# Designing a nanobody against GrpE

The target is protein GrpE from Eubacteriales: MLSEGDEVKKELNIQDLLQVMVSMKSDLKTINKNSKKSIMSIESLKEDLHRNSKENFKLKKEIEEKKANEIKIYRKIILILDQIDSFHKFILTLDNEEFSHNLEIMKKVIRKEISEINLVEIKSMGELFNPELHKCIAVEEDQSRESKEIISVIEKGYMFRGRVIRPASVIIAR

The starting nanobody, numbered sequentially like the target: QVQLVETGGGLVQPGGSLRLSCTASGFNFTSNVMTWYRQAPGKQRELVAVIATGLGLTNYTDSVRGRFTISRDNTKNMVYLQMNSLKPEDTAVYYCNVLGFNSWGQGTQVTVSS

Co-folded model of the target and the binder:
């Protein structure tokens, strides 16, 4: 007594198992192929990251060199401004109003030009002493002035883009 | 702290010469205008000579022009006053200073007398 339903069911179950095994083998091949692609992509990204890191370091070094050279230039400009200031003080000793007036006009023009390159004189005369902006080189007794008020500027100070290049050298009241 | 020390004064006969020296410290000497003043007994202190930095421009009060020479040595932070053809009216205490500073050293006495 043959049970075709039972043998058909058993043959179908064996055929289904074989079909699943074939499908699993195919899926494993696909997974392995995709894994190899991912590894190659990761290695490519690692190479790109290394190259970008190297270029970033080179660019940072170049930026620091340019900043250092820029500061050197502004320090030279400040030395030139010191000579002009010394000349102005000398002209004032000649007691000539025309020379003094013309020189004051020239200094206003110079102040405007240097401000356009972000070089600004530190406000000092009549201000309270600030150790971040000023260097005290002497103290004088002057009871008519506020304590630590700047009463003389011996050497002008300058800022570049809000950074102190040289503090002002000042005399303060006690 | 600004310090100014004058030396080289003394007693000299009319027509004689002296050289005054000033040692400066406590500030940026090379960027500042330096001066000599004098004060005779009973008189106000007066400017005698001035020297600018950089170009070495000089000026003098009329009574000493041609007889006195101001000079500076930026490597030694020193200012000098060469006084020639001295007259009795040059008798005074001589002071050096930084232009714009209102404190004075002891000065150096110059006496021109026969």
């Amino acid at each position: 007594m043959l049970s075709e339903g039972d043998e058909v069911k058993k043959e179908l179950n064996i055929q289904d198992l074989l079909q699943v095994m074939v499908s699993m083998k195919s899926d494993l091949k696909t997974i392995n192929k995709n894994s190899k692609k991912s590894i190659m992509s990761i290695e490519s990204l690692k190479e790109d990251l290394h190259r970008n890191s190297k270029e970033n370091f080179k660019l940072k070094k170049e930026i620091e060199e340019k900043k250092a050279n820029e500061i050197k230039i502004y320090r030279k400009i400040i030395l030139i401004l010191d000579q002009i200031d010394s000349f102005h003080k000398f002209i004032l000793t000649l007691d000539n109003e025309e020379f003094s007036h013309n020189l004051e006009i020239m200094k206003k023009v110079i102040r405007k030009e240097i401000s356009e390159i972000n070089l600004v004189e530190i406000k000092s005369m009549g201000e309270l002493f600030n150790p971040e902006l000023h260097k005290c080189i002497a103290v004088e007794e002057d009871q008519s002035r506020e304590s630590k008020e700047i009463i003389s500027v011996i050497e002008k100070g300058y800022m570049f883009r809000g950074r102190v290049i040289r503090p002002a050298s000042v005399i303060i009241a006690r | 702290q600004v310090q100014l020390v004058e030396t080289g004064g003394g007693l000299v006969q009319p027509g004689g010469s002296l050289r005054l020296s000033c040692t400066a410290s406590g500030f940026n000497f090379t960027s500042n205008v330096m001066t000599w003043y004098r004060q005779a007994p009973g008189k106000q202190r007066e400017l005698v000579a001035v020297i600018a930095t950089g170009l070495g421009l000089t000026n003098y009060t009329d009574s000493v022009r041609g007889r006195f020479t101001i000079s500076r040595d930026n490597t030694k932070n020193m200012v000098y006053l060469q006084m020639n053809s001295l007259k009795p009216e040059d008798t005074a205490v001589y002071y050096c200073n930084v232009l714009g500073f209102n404190s004075w050293g002891q000065g150096t006495q110059v006496t021109v007398s026969s």

All structures and outcomes here are computed predictions, untested by experiment.

## CDR1 and CDR2 at the target's helix

The first design makes the substitution Ser31→Asn in the binder's CDR1, where serine hydrogen-bonds to the target's Glu155. It yields a binder predicted to be about equivalent to the starting nanobody, which remains the running best. Asn31 bonds to the target's Asp82 and Gln83 instead, apparently an even trade.

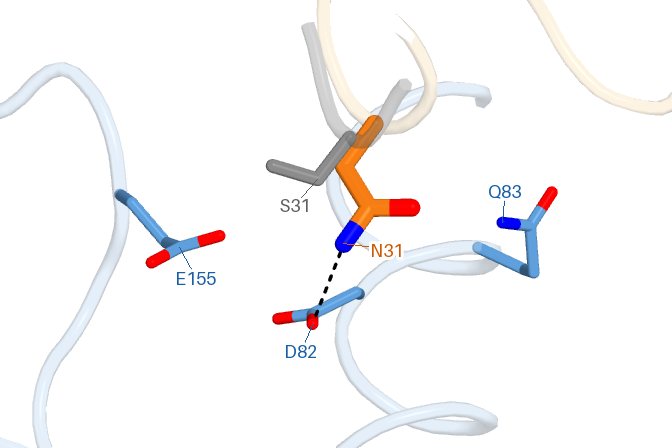
Ser31→Asn with Asp82, Gln83 and Glu155, showing the old side chain in gray, the new one in orange and target residues in blue. These views use one predicted model apiece and draw its polar contacts as dashes; some don't hold up in repeat predictions, and the text doesn't count them.

In CDR2, Ala52 rests against the target's Phe90. With Ala52→Leu, the binder likely ranks above the running best, and takes its place. Leucine reaches the target's Ser86 and Phe87 as well as Phe90. Covering more of this aromatic patch probably outweighs the loss of Ser31's bond to GrpE's Glu155.

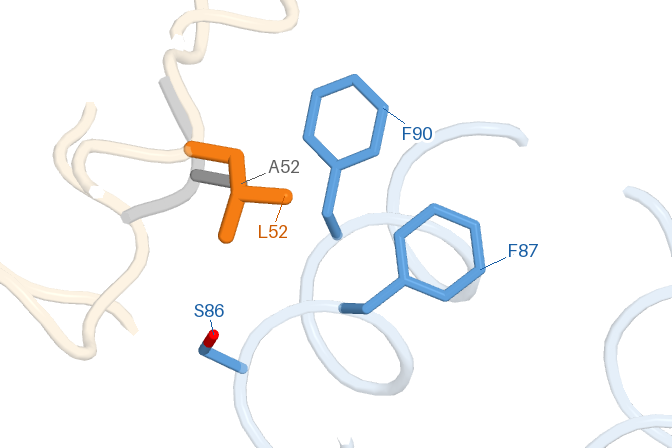
Ala52→Leu with the target's Ser86, Phe87 and Phe90.

Next come Asn59→Pro in CDR2 and Gly100→Leu in CDR3. Asn59 lies against the target's Phe90 and Leu94, while Gly100's backbone bonds to its Ser152. Following these substitutions, predicted binding is severely impaired, and the nanobody cannot be placed reliably. Proline restricts the backbone and leucine needs room that glycine does not, so either could be responsible.

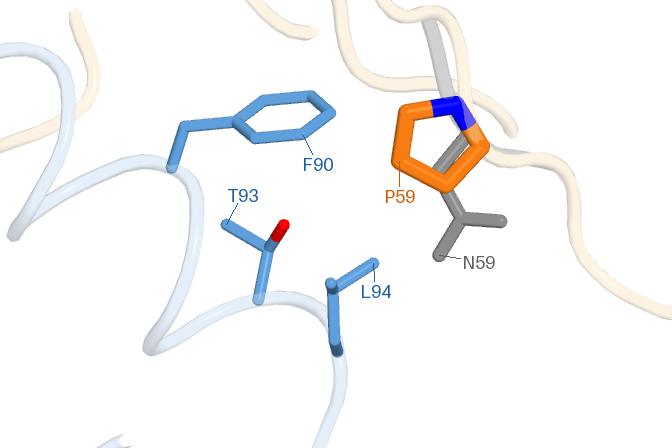
Asn59→Pro, laid onto the earlier pose, with the target's Phe90, Thr93 and Leu94.

Ser31→Thr and Leu52→Phe alter a serine now touching the target's Asp82 and the leucine covering its Ser86, Phe87 and Phe90. Together they yield a looser predicted binder. Thr31 adds a backbone hydrogen bond to GrpE's Ser86, and Phe52 extends to its Gln83. The ring may be too bulky, though the two effects cannot be separated.

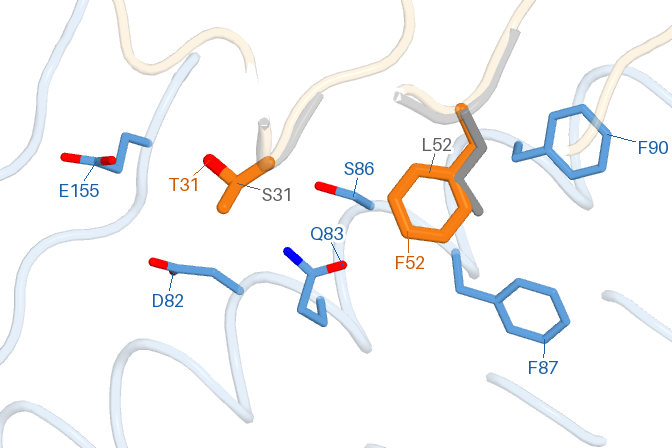
Leu52→Phe and Ser31→Thr with target residues including Asp82, Ser86, Phe87 and Phe90.

Ser31→Asn returns alongside Asn59→Lys, replacing residues that touch the target's Asp82 and its Phe90 and Leu94, respectively. With this pair, the binder likely ranks above the running best, and both are kept. Asn31 bonds to the target's Gln83. Lys59 lies along its Phe90, Thr93 and Leu94 and bonds to the Thr93 backbone, a plausible use of a long, greasy stem with a polar tip. Asn31 alone made little difference earlier, but that was without Leu52, so the credit remains unassigned.

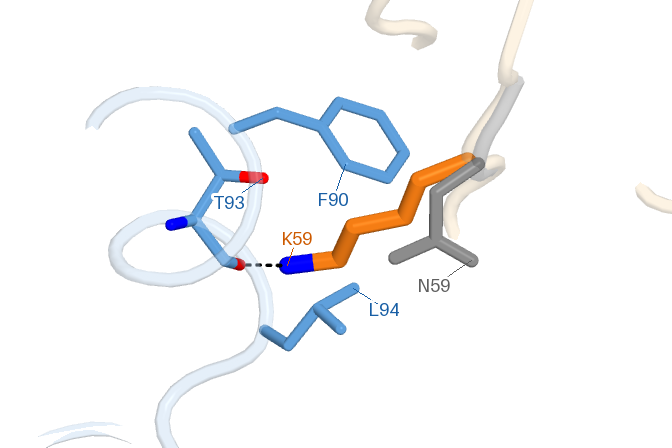
Asn59→Lys with the target's Phe90, Thr93 and Leu94.

## Between the helix and the strands

Thr58→Phe changes a CDR2 residue that grazes the target's Phe90, and Gly100→Ala revisits the glycine bonded to its Ser152. The complex then shows greatly impaired predicted binding, with no dependable pose. Both replacements of Gly100 have ended this way, suggesting little room for a side chain, although neither was made alone.

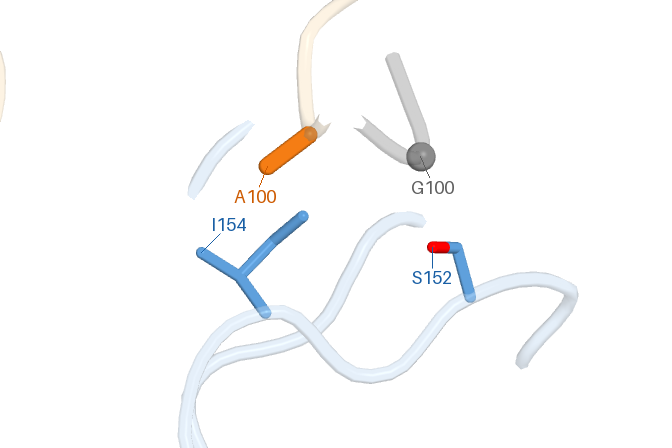
Gly100→Ala with the target's Ser152 and Ile154.

In CDR1, Asn32 brushes the target's Ser86, Lys89 and Ile154, while Val33 sits against its Lys89 and Phe90. Asn32→Gln and Val33→Asp yield a far looser binder in the prediction, again without a trustworthy pose. Burying a carboxylate beside an aromatic ring could be costly, but the longer glutamine may also contribute.

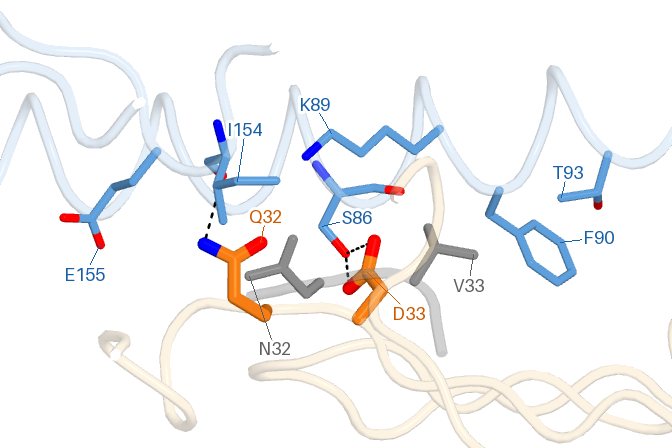
Val33→Asp and Asn32→Gln with target residues including Ser86, Lys89, Phe90 and Ile154.

Asn32→Asp changes that lightly touching asparagine alone. The binder likely ranks far below the running best. Asp32 makes no lasting target contact, the binder's Asn28 loses its bond to the target's Glu155, and its Phe101 shifts from the target's Ala138 and Glu140 toward Ile154. These scattered changes suggest that Asn32 helps position the loops.

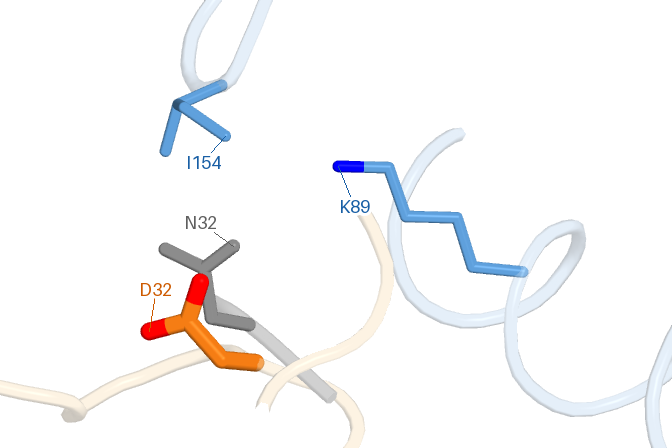
Asn32→Asp with the target's Lys89 and Ile154.

## CDR2 and the end of CDR3

Val50→Ile and Leu52→Arg replace CDR2 residues that meet the target's Phe90, with leucine also covering Ser86 and Phe87. Following these substitutions, modelled binding is strongly impaired. Yet Ile50 also reaches the target's Thr93, and Arg52 keeps leucine's partners while bonding to its Gln83 and Ser86. Crowding or a buried charge might outweigh those additions.

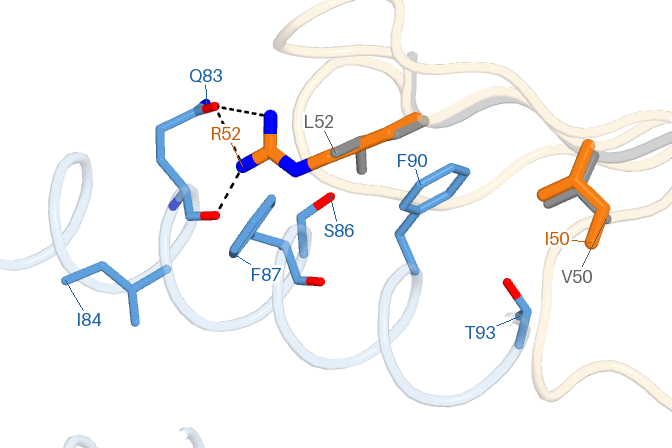
Leu52→Arg and Val50→Ile with target residues including Gln83, Ser86, Phe87, Phe90 and Thr93.

Leu55→Ile alters a CDR2 residue skimming the target's Phe87, and Ser103→Tyr a CDR3 residue whose backbone bonds to its Glu140. The pair yields a binder predicted to be looser. Ile55 has no consistent contact, and Tyr103 keeps the backbone bond, but the binder's Asn102 loses a bond to the same glutamate. Either disturbance could matter.

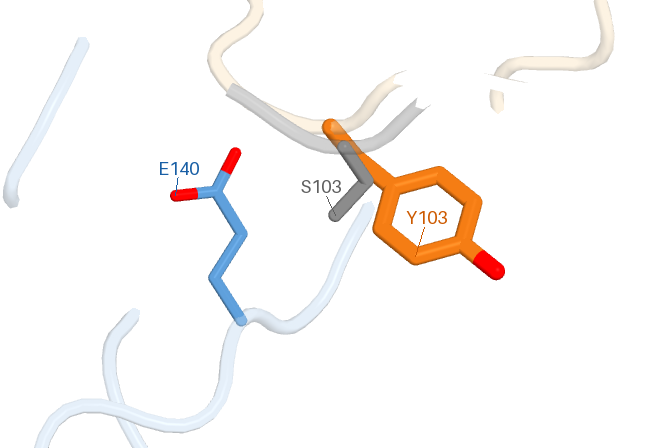
Ser103→Tyr with the target's Glu140.

CDR2's Leu57 lies against the target's Phe87 and Phe90. With Leu57→Arg, the binder likely ranks above the running best and replaces it. Arginine touches only Phe90, while the binder's Asn31 switches from the target's Gln83 to Asp82 and Glu155. Arginine can sit well against an aromatic ring, but the contacts offer no clear explanation.

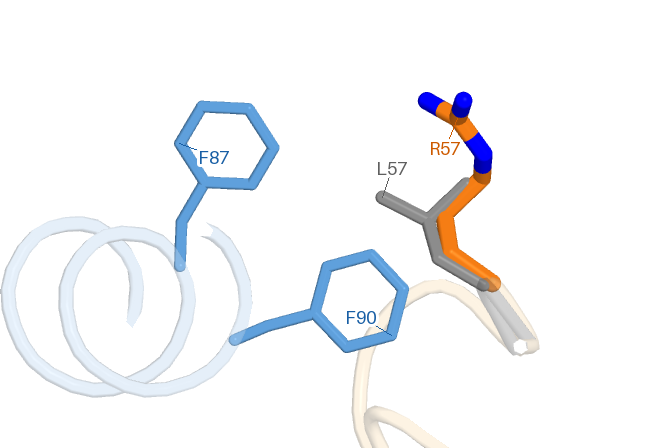
Leu57→Arg with the target's Phe87 and Phe90.

Ser103→Arg again replaces the serine whose backbone bonds to the target's Glu140. The complex shows impaired predicted binding. Arg103 bonds to the backbone of the target's Val139 rather than pairing with the glutamate, and the binder's Phe101 loses its packing against Glu140. As with tyrosine, a large side chain may unsettle this end of the loop.

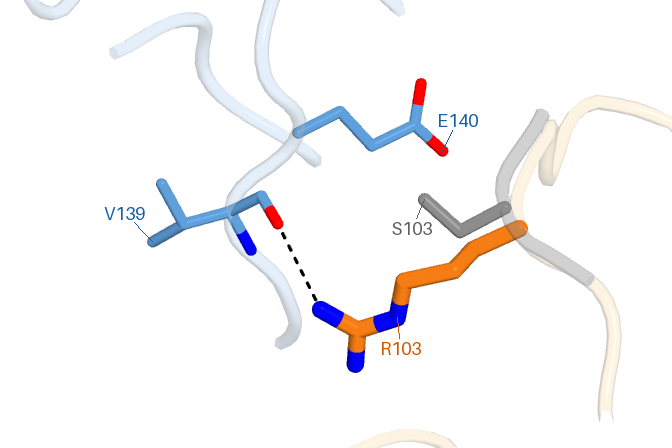
Ser103→Arg with the target's Val139 and Glu140.

## The target's strands and aromatic patch

Gly54→Ala changes a CDR2 residue just brushing the target's Gln83, while Phe101→Ala removes a CDR3 ring resting on its Ala138, Glu140 and Ile171. They yield a tighter predicted binder, the new running best. Both alanines touch GrpE only lightly, but the binder's Val98 now packs against the target's Ile154, and Ser103 against Glu140. Asn31 returns to the target's Gln83. CDR3 may settle closer without the ring, or Ala54 may steady CDR2.

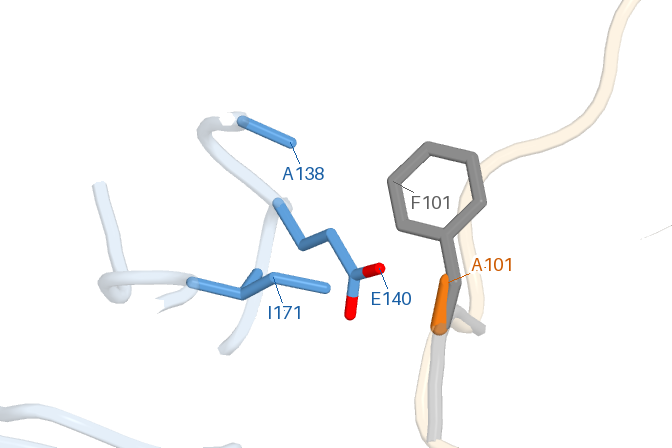
Phe101→Ala with the target's Ala138, Glu140 and Ile171.

In CDR1, Gly26→Ser replaces a residue grazing the target's Ile137, and Thr30→Tyr one with no regular contact. With both, the binder likely ranks far below the running best. The new side chains make only glancing contacts. The binder's Gln1 gains a backbone bond to the target's Val139, but Val2 loses its own to Ile137. Its Phe27 leaves the target's Ile154 for Ile137, and Asn28 releases Glu155. CDR1 and the N-terminus seem to have slipped along the surface.

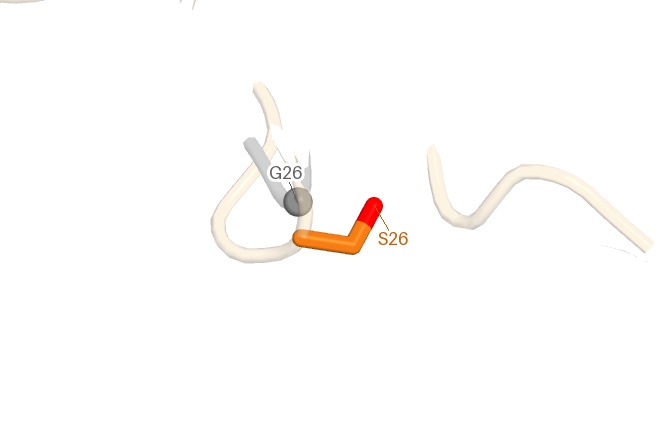
Gly26→Ser, with no target residue close enough to be drawn.

Arg57→Leu reverts the arginine lying against the target's Phe90. Following this substitution, predicted binding is impaired, so arginine stays. Leucine regains the target's Phe87, but extra hydrophobic contact is apparently not decisive here.

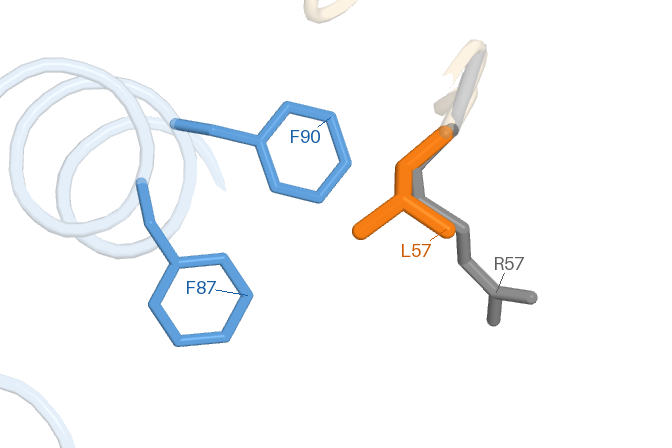
Arg57→Leu with the target's Phe87 and Phe90.

## What GrpE asks of a binder

The overall best design carries Ser31→Asn, Ala52→Leu, Gly54→Ala, Leu57→Arg, Asn59→Lys and Phe101→Ala. It is predicted to bind far better than the starting nanobody, with a confidently modelled interface.

Its sequence is: QVQLVETGGGLVQPGGSLRLSCTASGFNFTNNVMTWYRQAPGKQRELVAVILTALGRTKYTDSVRGRFTISRDNTKNMVYLQMNSLKPEDTAVYYCNVLGANSWGQGTQVTVSS

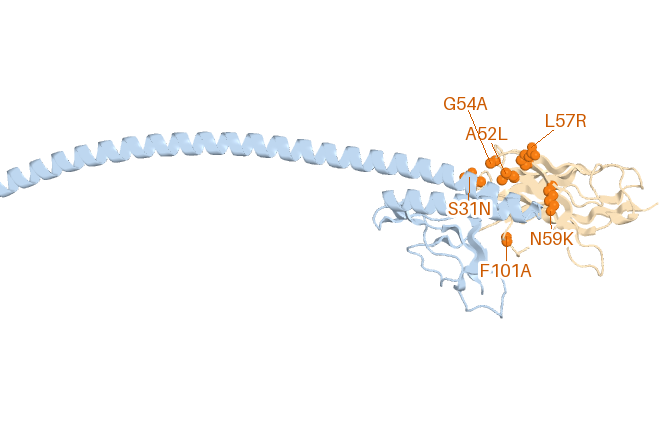
The final complex, with GrpE pale blue, the nanobody pale orange and side chains that differ from the start as orange spheres.

On the target's helix, the predictions favor surrounding Phe90 with moderately sized hydrophobic residues: the binder's Val33, Val50 and especially Leu52. Beside them, they favor arginine over leucine at 57. The best design also has Lys59 reaching the target's Thr93 and Leu94, and polar Asn31 meeting its Asp82 and Gln83.

Around the strands, they favor preserving backbone hydrogen bonds from the binder's Val2, Gly100 and Asn102–Ser103 to the target's Ile137, Ser152 and Glu140, respectively. The binder's Phe27 and Val98 cover the target's Ile154, while Asn28 bonds to its Glu155. Small side chains appear to suit binder positions 100, 101 and 103.

The clearest things to avoid in the binder are aspartate at 32 and arginine at 103. Replacing Gly26 or Gly100, putting a charge at 33 or enlarging Leu52 also looks risky, though each was tried only alongside another substitution.